The antibody Fv studied here covers a largely helical surface of regulatory protein GemA, where hydrophobic and aromatic side chains lie among charged and polar ones. Every effect on binding described below, like every structure, is predicted by computation rather than measured.

Target: MARTYTTIFAICKAHQLDYKDVVREYTGGETDSLRSLTDYQVENLEARLKALSKGDFKPKPGDAQRKKFISLAGKMRWGTTTLQIVKALDNWCLKQKYRKKLNDLNEAELNVLLTVFEAKVYSQYLSGIHK

Starting Fv: VH: EVQLEQSGAELMKPGASVKISCKATGYTSLLQAIEWIKQRPGHSLEWIGEIGIYSGVAYYNEKVKGKVTFTADASSNTAYMQLSSLTSEDSAVYYCARGFNGFGYWGQGTTLTVSS VL: DIELTQSPATLSVTPGDSVSLSCRASQSVGKNLHWYQQKSHESPRLLIKYASTLESGIPSRFSGSGSGTDFTLSINSVETEDFGVYFCQQRETHSATFGGGTKLDIK

The two are predicted to dock like this:
């Protein structure tokens, strides 16, 4: 047992991040399992998390909302990779009133569409699996 | 979908430096990297290294140590590769790419020609 | 670095033929071996991930097999659009490496 995930777990806990979402973002949606990573990939993920936690991280406006969209669509299994999920979200966003892809929406537009997405898309998904 | 747009072709003299850009559009990921790959005419692909756009964490192929510097601008979703002390050996097409293990997304390539 | 050796260097075929391209690694890469097609003046296109997983949008006539050190890309019933150069690539190490390529020429 040559590697440990202790630092990754600590950073995730300190920033209230789900480590499975972190691994999914790191792998482009291919896995959410730390055990699927090679030793160098674990070290690489740790280095990137450390750099981001030191405040060098500077998200662009609307990134929190984009992350929420991707998380919800992932839970609904709209794709197995982040790319597939974003492609499906782009399709949905283009059909909404702003006619823009996920990354082209500004923060105000993202807030409006996320509210619609949660209330009508995700809520209906949850109702379908619970009767 | 991810699209990678690279800066245009460069004609440079030996000894100069050049900076090639790669702008990612379509989505953002805080934890993924831009990969840089070199292809000389009639040769295979050579991995140069990678940089995380938001983390700034870079890894280089040992073969290019001292030749290449990666930077990134998170606000514009752009990665940069600077090549220094150019020689004719640096004449190639340079690609940026994305992917976890296999590279599913590629820029269009930037042709660098180094001649006197 | 893990060296990837591709064979043959060039393969000339008639449309409709089935072909197999070989990639051999100098040490085991498990299934961390990926295949690309590159046409003249274009960027590489990922065909197959993890030895055998076909990428979305890639025709089903492409398939891959192998693990460890010996890998095969197969094209069932080659079409005229398939000519170009095919590369294998490993990522079991941080420094990715690529094979030298196999050129598929259409007769």
């Amino acid at each position: 047992m040559a590697r440990t995930y202790t630092t990754i777990f600590a950073i995730c806990k300190a920033h209230q991040l789900d480590y499975k979402d972190v691994v999914r973002e790191y792998t482009g949606g291919e896995t959410d399992s730390l055990r699927s990573l090679t030793d160098y990939q674990v070290e690489n993920l740790e280095a990137r998390l450390k750099a981001l936690s030191k405040g060098d991280f500077k998200p662009k406006p609307g990134d929190a909302q984009r992350k929420k969209f991707i998380s919800l669509a992932g839970k609904m299994r709209w794709g197995t990779t982040t790319l597939q999920i974003v492609k499906a979200l782009d399709n949905w966003c283009l059909k909404q009133k702003y006619r823009k892809k996920l990354n082209d929406l500004n923060e105000a537009e993202l807030n409006v569409l996320l509210t619609v997405f949660e209330a009508k898309v995700y809520s209906q998904y949850l109702s379908g699996i619970h009767k | 979908e991810v699209q990678l747009e690279q800066s245009g072709a460069e004609l440079m003299k030996p000894g100069a430096s050049v900076k090639i850009s790669c702008k990612a559009t379509g989505y953002t990921s805080l934890l993924q990297a831009i990969e840089w790959i070199k292809q000389r005419p009639g040769h295979s692909l050579e991995w140069i290294g990678e940089i995380g756009i938001y983390s700034g964490v870079a890894y280089y192929n040992e073969k290019v140590k001292g030749k290449v510097t990666f930077t990134a601008d998170a606000s514009s979703n752009t990665a940069y590769m600077q090549l220094s002390s150019l020689t004719s050996e640096d004449s190639a097409v340079y690609y940026c790419a994305r992917g976890f293990n296999g590279f599913g997304y590629w820029g269009q390539g930037t042709t660098l020609t180094v001649s006197s | 670095d893990i060296e990837l050796t591709q064979s043959p260097a060039t393969l000339s075929v008639t449309p409709g033929d089935s072909v197999s391209l070989s990639c051999r690694a100098s040490q085991s890469v498990g299934k961390n071996l990926h295949w690309y097609q590159q046409k003249s003046h274009e960027s590489p296109r990922l065909l197959i991930k993890y030895a055998s997983t076909l990428e979305s949008g890639i025709p089903s006539r492409f398939s891959g097999s192998g693990s460890g050190t010996d890998f095969t890309l197969s094209i069932n019933s080659v079409e005229t659009e398939d000519f170009g150069v095919y590369f294998c690539q490993q990522r079991e190490t941080h420094s990715a490496t690529f094979g030298g390529g196999t050129k598929l020429d259409i007769k």

Binder residues carry H: for the heavy chain or L: for the light chain, and unprefixed residues belong to the target. Numbering is sequential along each chain and follows no antibody scheme.

At the start, H:Leu31 lies against target Val22, Glu25, Tyr26, Leu45 and Leu49, and H:Phe100 against Tyr26, Thr27, Glu30, Leu37 and Gln41. CDR-H2 gathers around target Asn44 and Arg48, while the light chain meets Glu30 and Tyr40.

## Mutant 1: L:T93S

When introduced into this binder, L:T93S improves predicted binding to the target. In CDR-L3, L:Thr93 makes a backbone hydrogen bond to target Tyr40, whereas serine, a methyl group smaller, only grazes that residue in this model. The contacts do not explain the gain. This mutant becomes the running best.

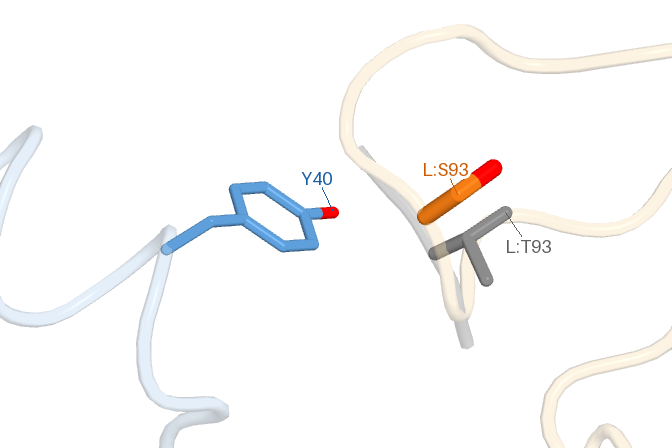
L:T93S beside target Tyr40, with the old side chain in gray, the new one in orange and the target in blue. Here and below, any dashes link polar atoms that lie close in one sampled model; the description keeps to bonds found in a majority of the models.

## Mutant 2: H:Y59S

Against the running best, the H:Y59S variant loses heavily on predicted affinity. H:Tyr59 in CDR-H2 rests on target Asn44, and serine keeps no stable contact. The pose shifts: H:Leu31 leaves target Glu25, Tyr26 and Leu45, while H:Gln32 picks up Glu25 and H:Leu30 reaches Leu17. These new contacts probably fail to repay the lost leucine packing. The edit is dropped.

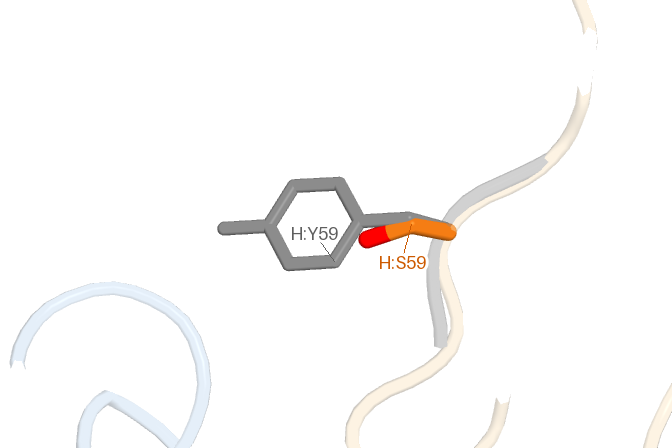
H:Y59S, with the old binder overlaid on the new pose and no target residue near enough to draw.

## Mutant 3: H:S55D

If H:S55D is introduced, the computed verdict for binding is improvement. H:Ser55 in CDR-H2 sits against target Arg48 and Leu52. Aspartate keeps both contacts and adds a salt bridge to Arg48, a charge pairing that plausibly accounts for the gain. The backbone hydrogen bond with Arg48 passes from H:Leu31 to H:Val57, and H:Ser29 gains a hydrogen bond to the backbone of target Glu25. The edit joins L:T93S in the running best.

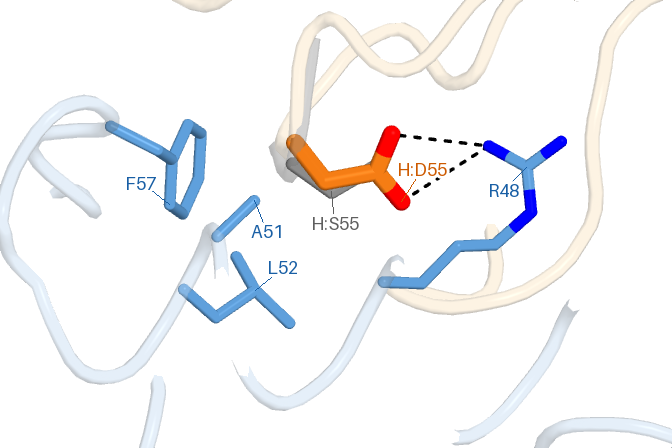
H:S55D with target Arg48, Ala51, Leu52 and Phe57.

## Mutant 4: H:Y54L

The H:Y54L change seems to do little to predicted binding. In the running best, H:Tyr54 of CDR-H2 leans on target Phe57, while leucine only brushes Phe57 and Leu52. The contact between the two aromatic residues appears dispensable. Tyrosine stays.

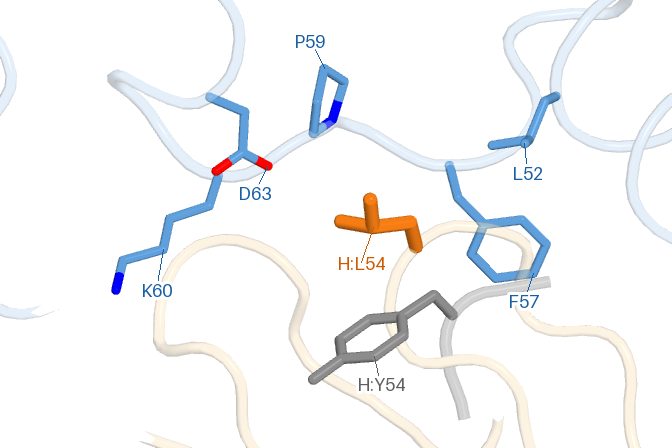
H:Y54L with target Leu52, Phe57, Pro59, Lys60 and Asp63.

## Mutant 5: H:I51K

Modelled binding to the target under H:I51K is essentially preserved. H:Ile51 in CDR-H2 has only a glancing contact with target Arg48, and lysine finds no lasting partner. Elsewhere, H:Ser29 settles against target Glu25. The position probably contributes too little to the interface for the new charge to matter. The running best is unchanged.

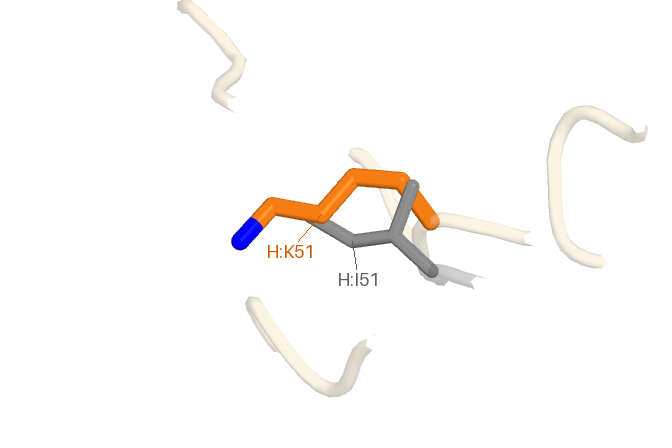
H:I51K, with no target residue within drawing range.

## Mutant 6: H:Y54R

Introduced into the running best, H:Y54R produces no net change in expected binding. The packing of H:Tyr54 on target Phe57 gives way to faint contacts with Leu52, Lys60 and Asp63, and H:Ser29 again moves against Glu25. Arginine could in principle pair with Asp63, but no salt bridge appears. With both leucine and arginine tolerated, this looks like a permissive position. The edit is not kept.

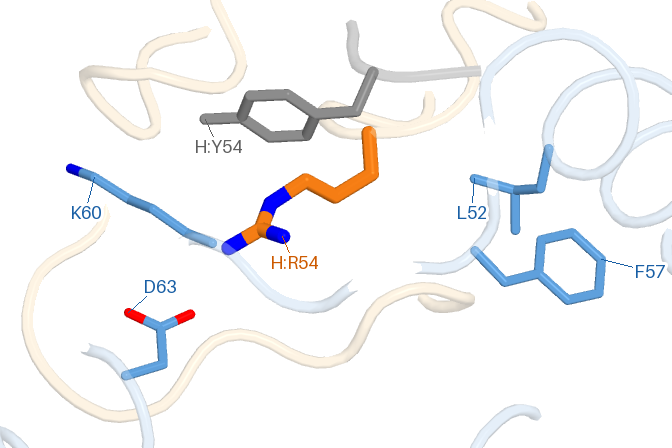
H:Y54R with target Leu52, Phe57, Lys60 and Asp63.

## Mutant 7: H:L30I

When introduced into this binder, H:L30I has no clear effect on predicted binding. H:Leu30 in CDR-H1 makes a backbone hydrogen bond to target Glu25 and lies against Phe57. Isoleucine keeps both and adds packing with Glu25, while H:Tyr27 trades target Val86 for Asn103. The two hydrophobic isomers seem to do much the same job, and leucine remains.

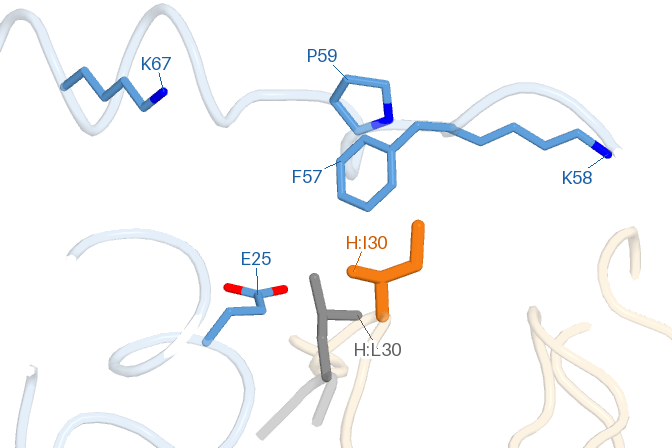
H:L30I with target Glu25, Phe57, Lys58, Pro59 and Lys67.

## Mutant 8: H:F100Y

Against the running best, the H:F100Y variant roughly ties on computed affinity. Like H:Phe100 in CDR-H3, tyrosine contacts target Tyr26, Thr27, Glu30 and Gln41. It adds a hydrogen bond to Gln41 but gives up Leu37, and H:Tyr27 loses target Val86. The polar gain may simply offset the lost hydrophobic packing. Phenylalanine is retained.

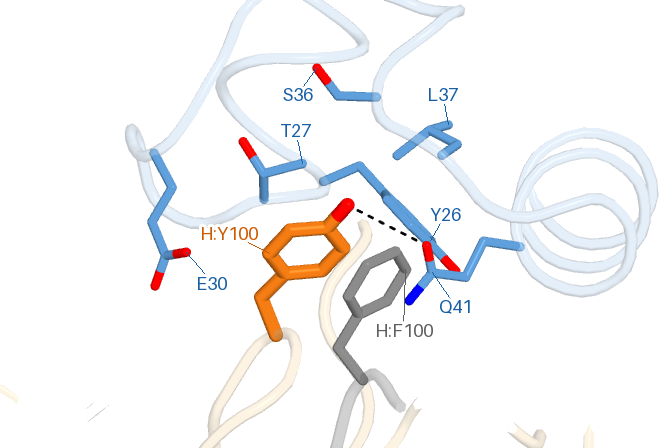
H:F100Y among target Tyr26, Thr27, Glu30, Ser36, Leu37 and Gln41.

## Mutant 9: H:Y27F

If H:Y27F is introduced, the predicted verdict for binding is no appreciable change. H:Tyr27 in CDR-H1 touches target Thr82 and Val86. Without the hydroxyl, the ring keeps only Val86, which suggests that the Thr82 contact is worth little. The edit is set aside.

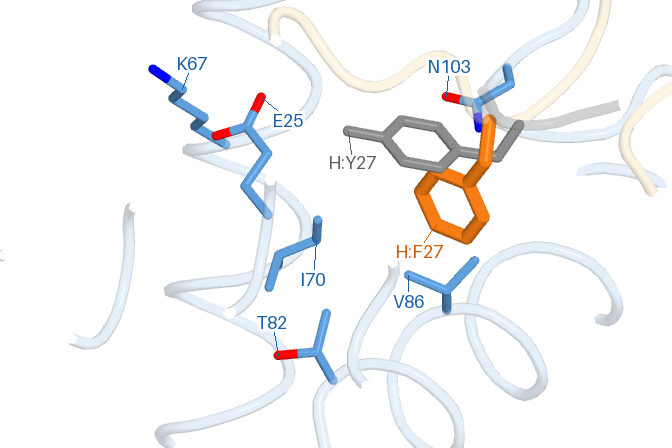
H:Y27F with target residues including Ile70, Thr82, Val86 and Asn103.

## Mutant 10: H:Y59V

The H:Y59V change seems neither to help nor to hurt modelled binding. By now H:Tyr59 only skims target Glu43, Asn44, Ala47 and Arg48, and valine is similarly loose against Tyr40 and Asn44. H:Tyr54 gains packing with target Lys60 and H:Tyr105 with Leu83, while L:Arg91 loses its backbone hydrogen bond to Tyr40.

The ring is evidently not required here, despite the large predicted loss with serine. Valine's branched, hydrophobic side chain may support the site better, or H:Asp55, acquired in between, may steady the pose. The two mutants cannot separate these explanations. Tyrosine stays.

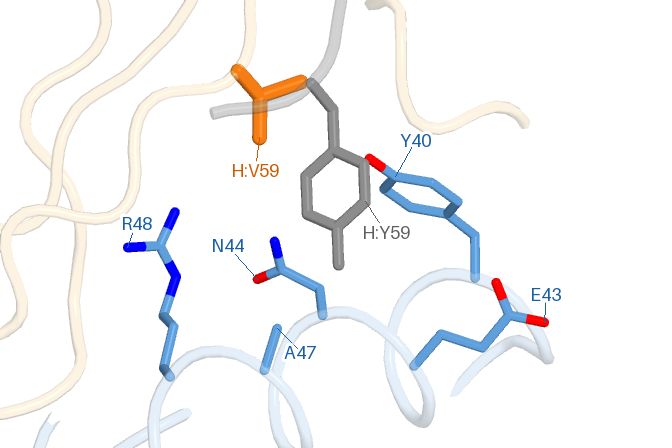
H:Y59V with target Tyr40, Glu43, Asn44, Ala47 and Arg48.

## Mutant 11: H:G52L

Predicted binding to the target under H:G52L is severely impaired. H:Gly52 in CDR-H2 lies just within reach of target Arg48. Leucine presses directly on that arginine, and H:Leu31 regains its backbone hydrogen bond to it. However, H:Asp55 loses both its packing and its salt bridge with Arg48, and H:Glu50 loses its hydrogen bond to target Asn44. The added bulk probably takes up room that Arg48 needs to meet the aspartate. The edit is rejected.

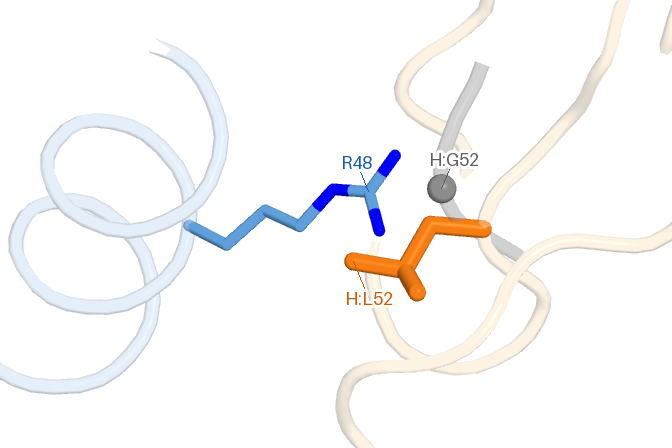
H:G52L beside target Arg48.

## Mutant 12: H:Y27K

Introduced into the running best, H:Y27K produces no net change in computed binding. Lysine gives up the tyrosine's contacts with target Thr82 and Val86 and forms no stable replacement. H:Ser29 also loses its hydrogen bond to the backbone of target Glu25. Together with H:Y27F, this suggests that the patch around Val86 adds little. The running best stands.

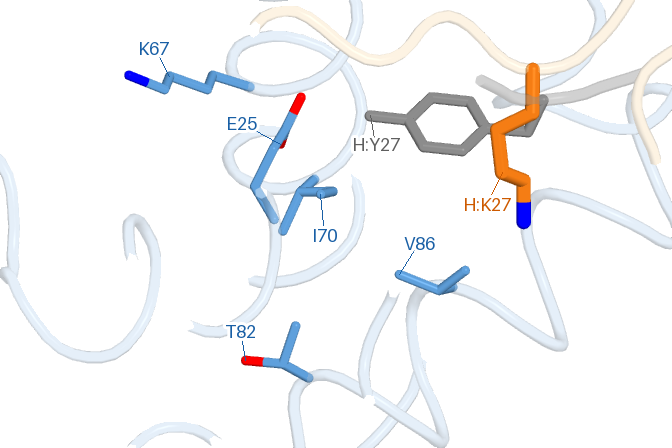
H:Y27K with target Glu25, Lys67, Ile70, Thr82 and Val86.

## Mutant 13: H:R98D

When introduced into this binder, H:R98D improves predicted binding to the target. Neither arginine nor aspartate at this CDR-H3 position holds a contact with the target, but the pose shifts. H:Leu31 and H:Gln32 gain backbone hydrogen bonds to target Arg48, and L:His94 comes to rest on Asn44. In exchange, H:Glu50 loses its hydrogen bond to Asn44 and its salt bridge to Arg48, and H:Ser29 releases the Glu25 backbone.

The effect appears indirect. The charge reversal may alter loop shape or overall electrostatics, though the contacts do not settle the cause. The edit is carried forward with L:T93S and H:S55D.

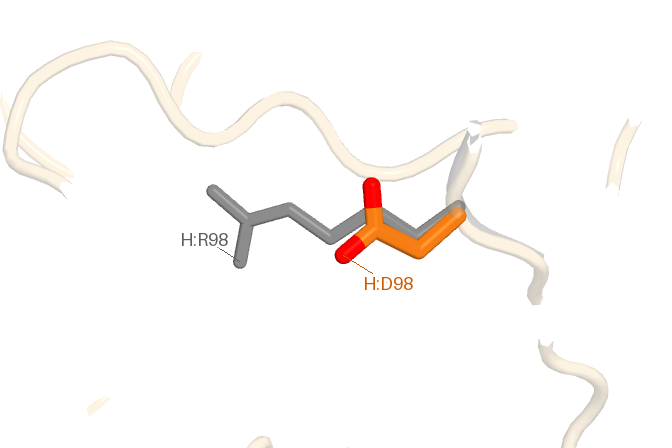
H:R98D, with the old binder superposed on the new pose and no target residue close enough to show.

## Mutant 14: L:R91I

Against the running best, the L:R91I variant loses by a wide margin on predicted affinity. L:Arg91 in CDR-L3 makes a backbone hydrogen bond to target Tyr40, whereas isoleucine only brushes Thr38, Tyr40 and Gln41. The pose shifts, and H:Leu31 leaves target Glu25, Tyr26 and Leu45 for Leu49. H:Tyr27 recovers Thr82, and H:Glu50 its hydrogen bond to Asn44.

H:Y59V loses the same Tyr40 bond at no net predicted cost, so the displacement of H:Leu31, also seen with H:Y59S, is the likelier cause. The edit is dropped.

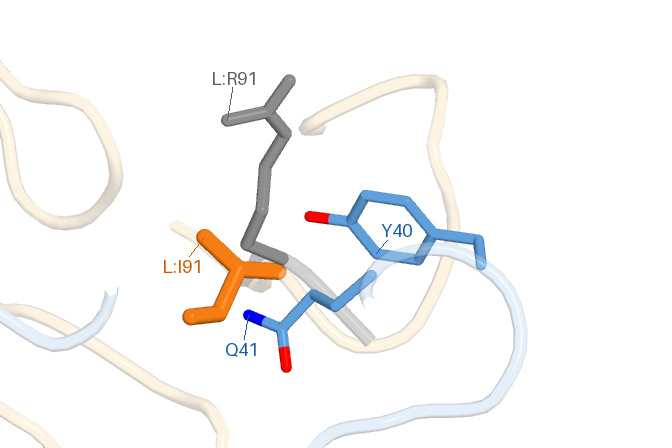
L:R91I with target Tyr40 and Gln41, the old binder overlaid on the new pose.

## The resulting design

The overall best is mutant 13, L:T93S/H:S55D/H:R98D. It is predicted to bind far better than the starting Fv, and its interface is modelled with confidence.

Final Fv: VH: EVQLEQSGAELMKPGASVKISCKATGYTSLLQAIEWIKQRPGHSLEWIGEIGIYDGVAYYNEKVKGKVTFTADASSNTAYMQLSSLTSEDSAVYYCADGFNGFGYWGQGTTLTVSS VL: DIELTQSPATLSVTPGDSVSLSCRASQSVGKNLHWYQQKSHESPRLLIKYASTLESGIPSRFSGSGSGTDFTLSINSVETEDFGVYFCQQRESHSATFGGGTKLDIK

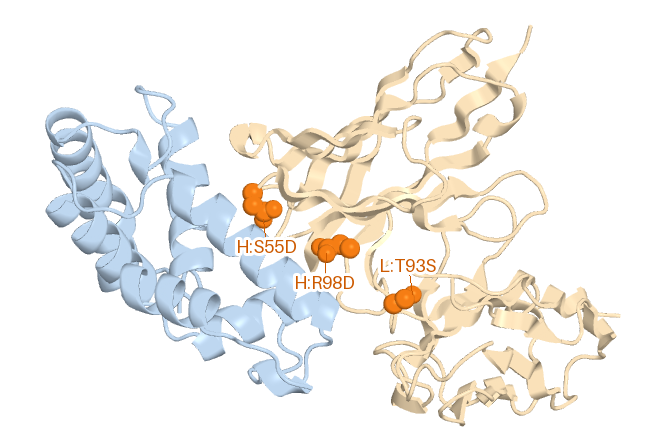
The whole final complex, with the target in pale blue, the binder in pale orange and the side chains of L:T93S/H:S55D/H:R98D as orange spheres.

## What this target wants

The predictions favor hydrophobic anchors around target Tyr26. H:Leu31, never itself edited, covers Val22, Glu25, Tyr26, Leu45 and Arg48. H:Phe100 covers Tyr26, Thr27, Leu37 and Gln41, and tyrosine serves about as well there. At target Arg48, the favored arrangement is an acidic H:Asp55, with H:Val57 packing alongside and H:Gly52 leaving room.

Polar and aromatic contacts complete the modelled site. H:Asn101 hydrogen-bonds to target Gln41, and L:Lys49 and L:Tyr50 hold Glu30. Target Tyr40 lies against L:His94 and takes backbone hydrogen bonds from L:Arg91 and, in the final model, L:Ser93. L:Ser93 is favored over threonine and H:Asp98 over arginine, for reasons the contacts leave open.

The substitutions tried at H:Tyr27, H:Leu30, H:Ile51 and H:Tyr54 change predicted binding little. The predictions argue against bulk at H:Gly52, serine at H:Tyr59 and isoleucine at L:Arg91, and favor designs that keep H:Asp55 paired with target Arg48 and H:Leu31 seated against target Tyr26 and Leu45.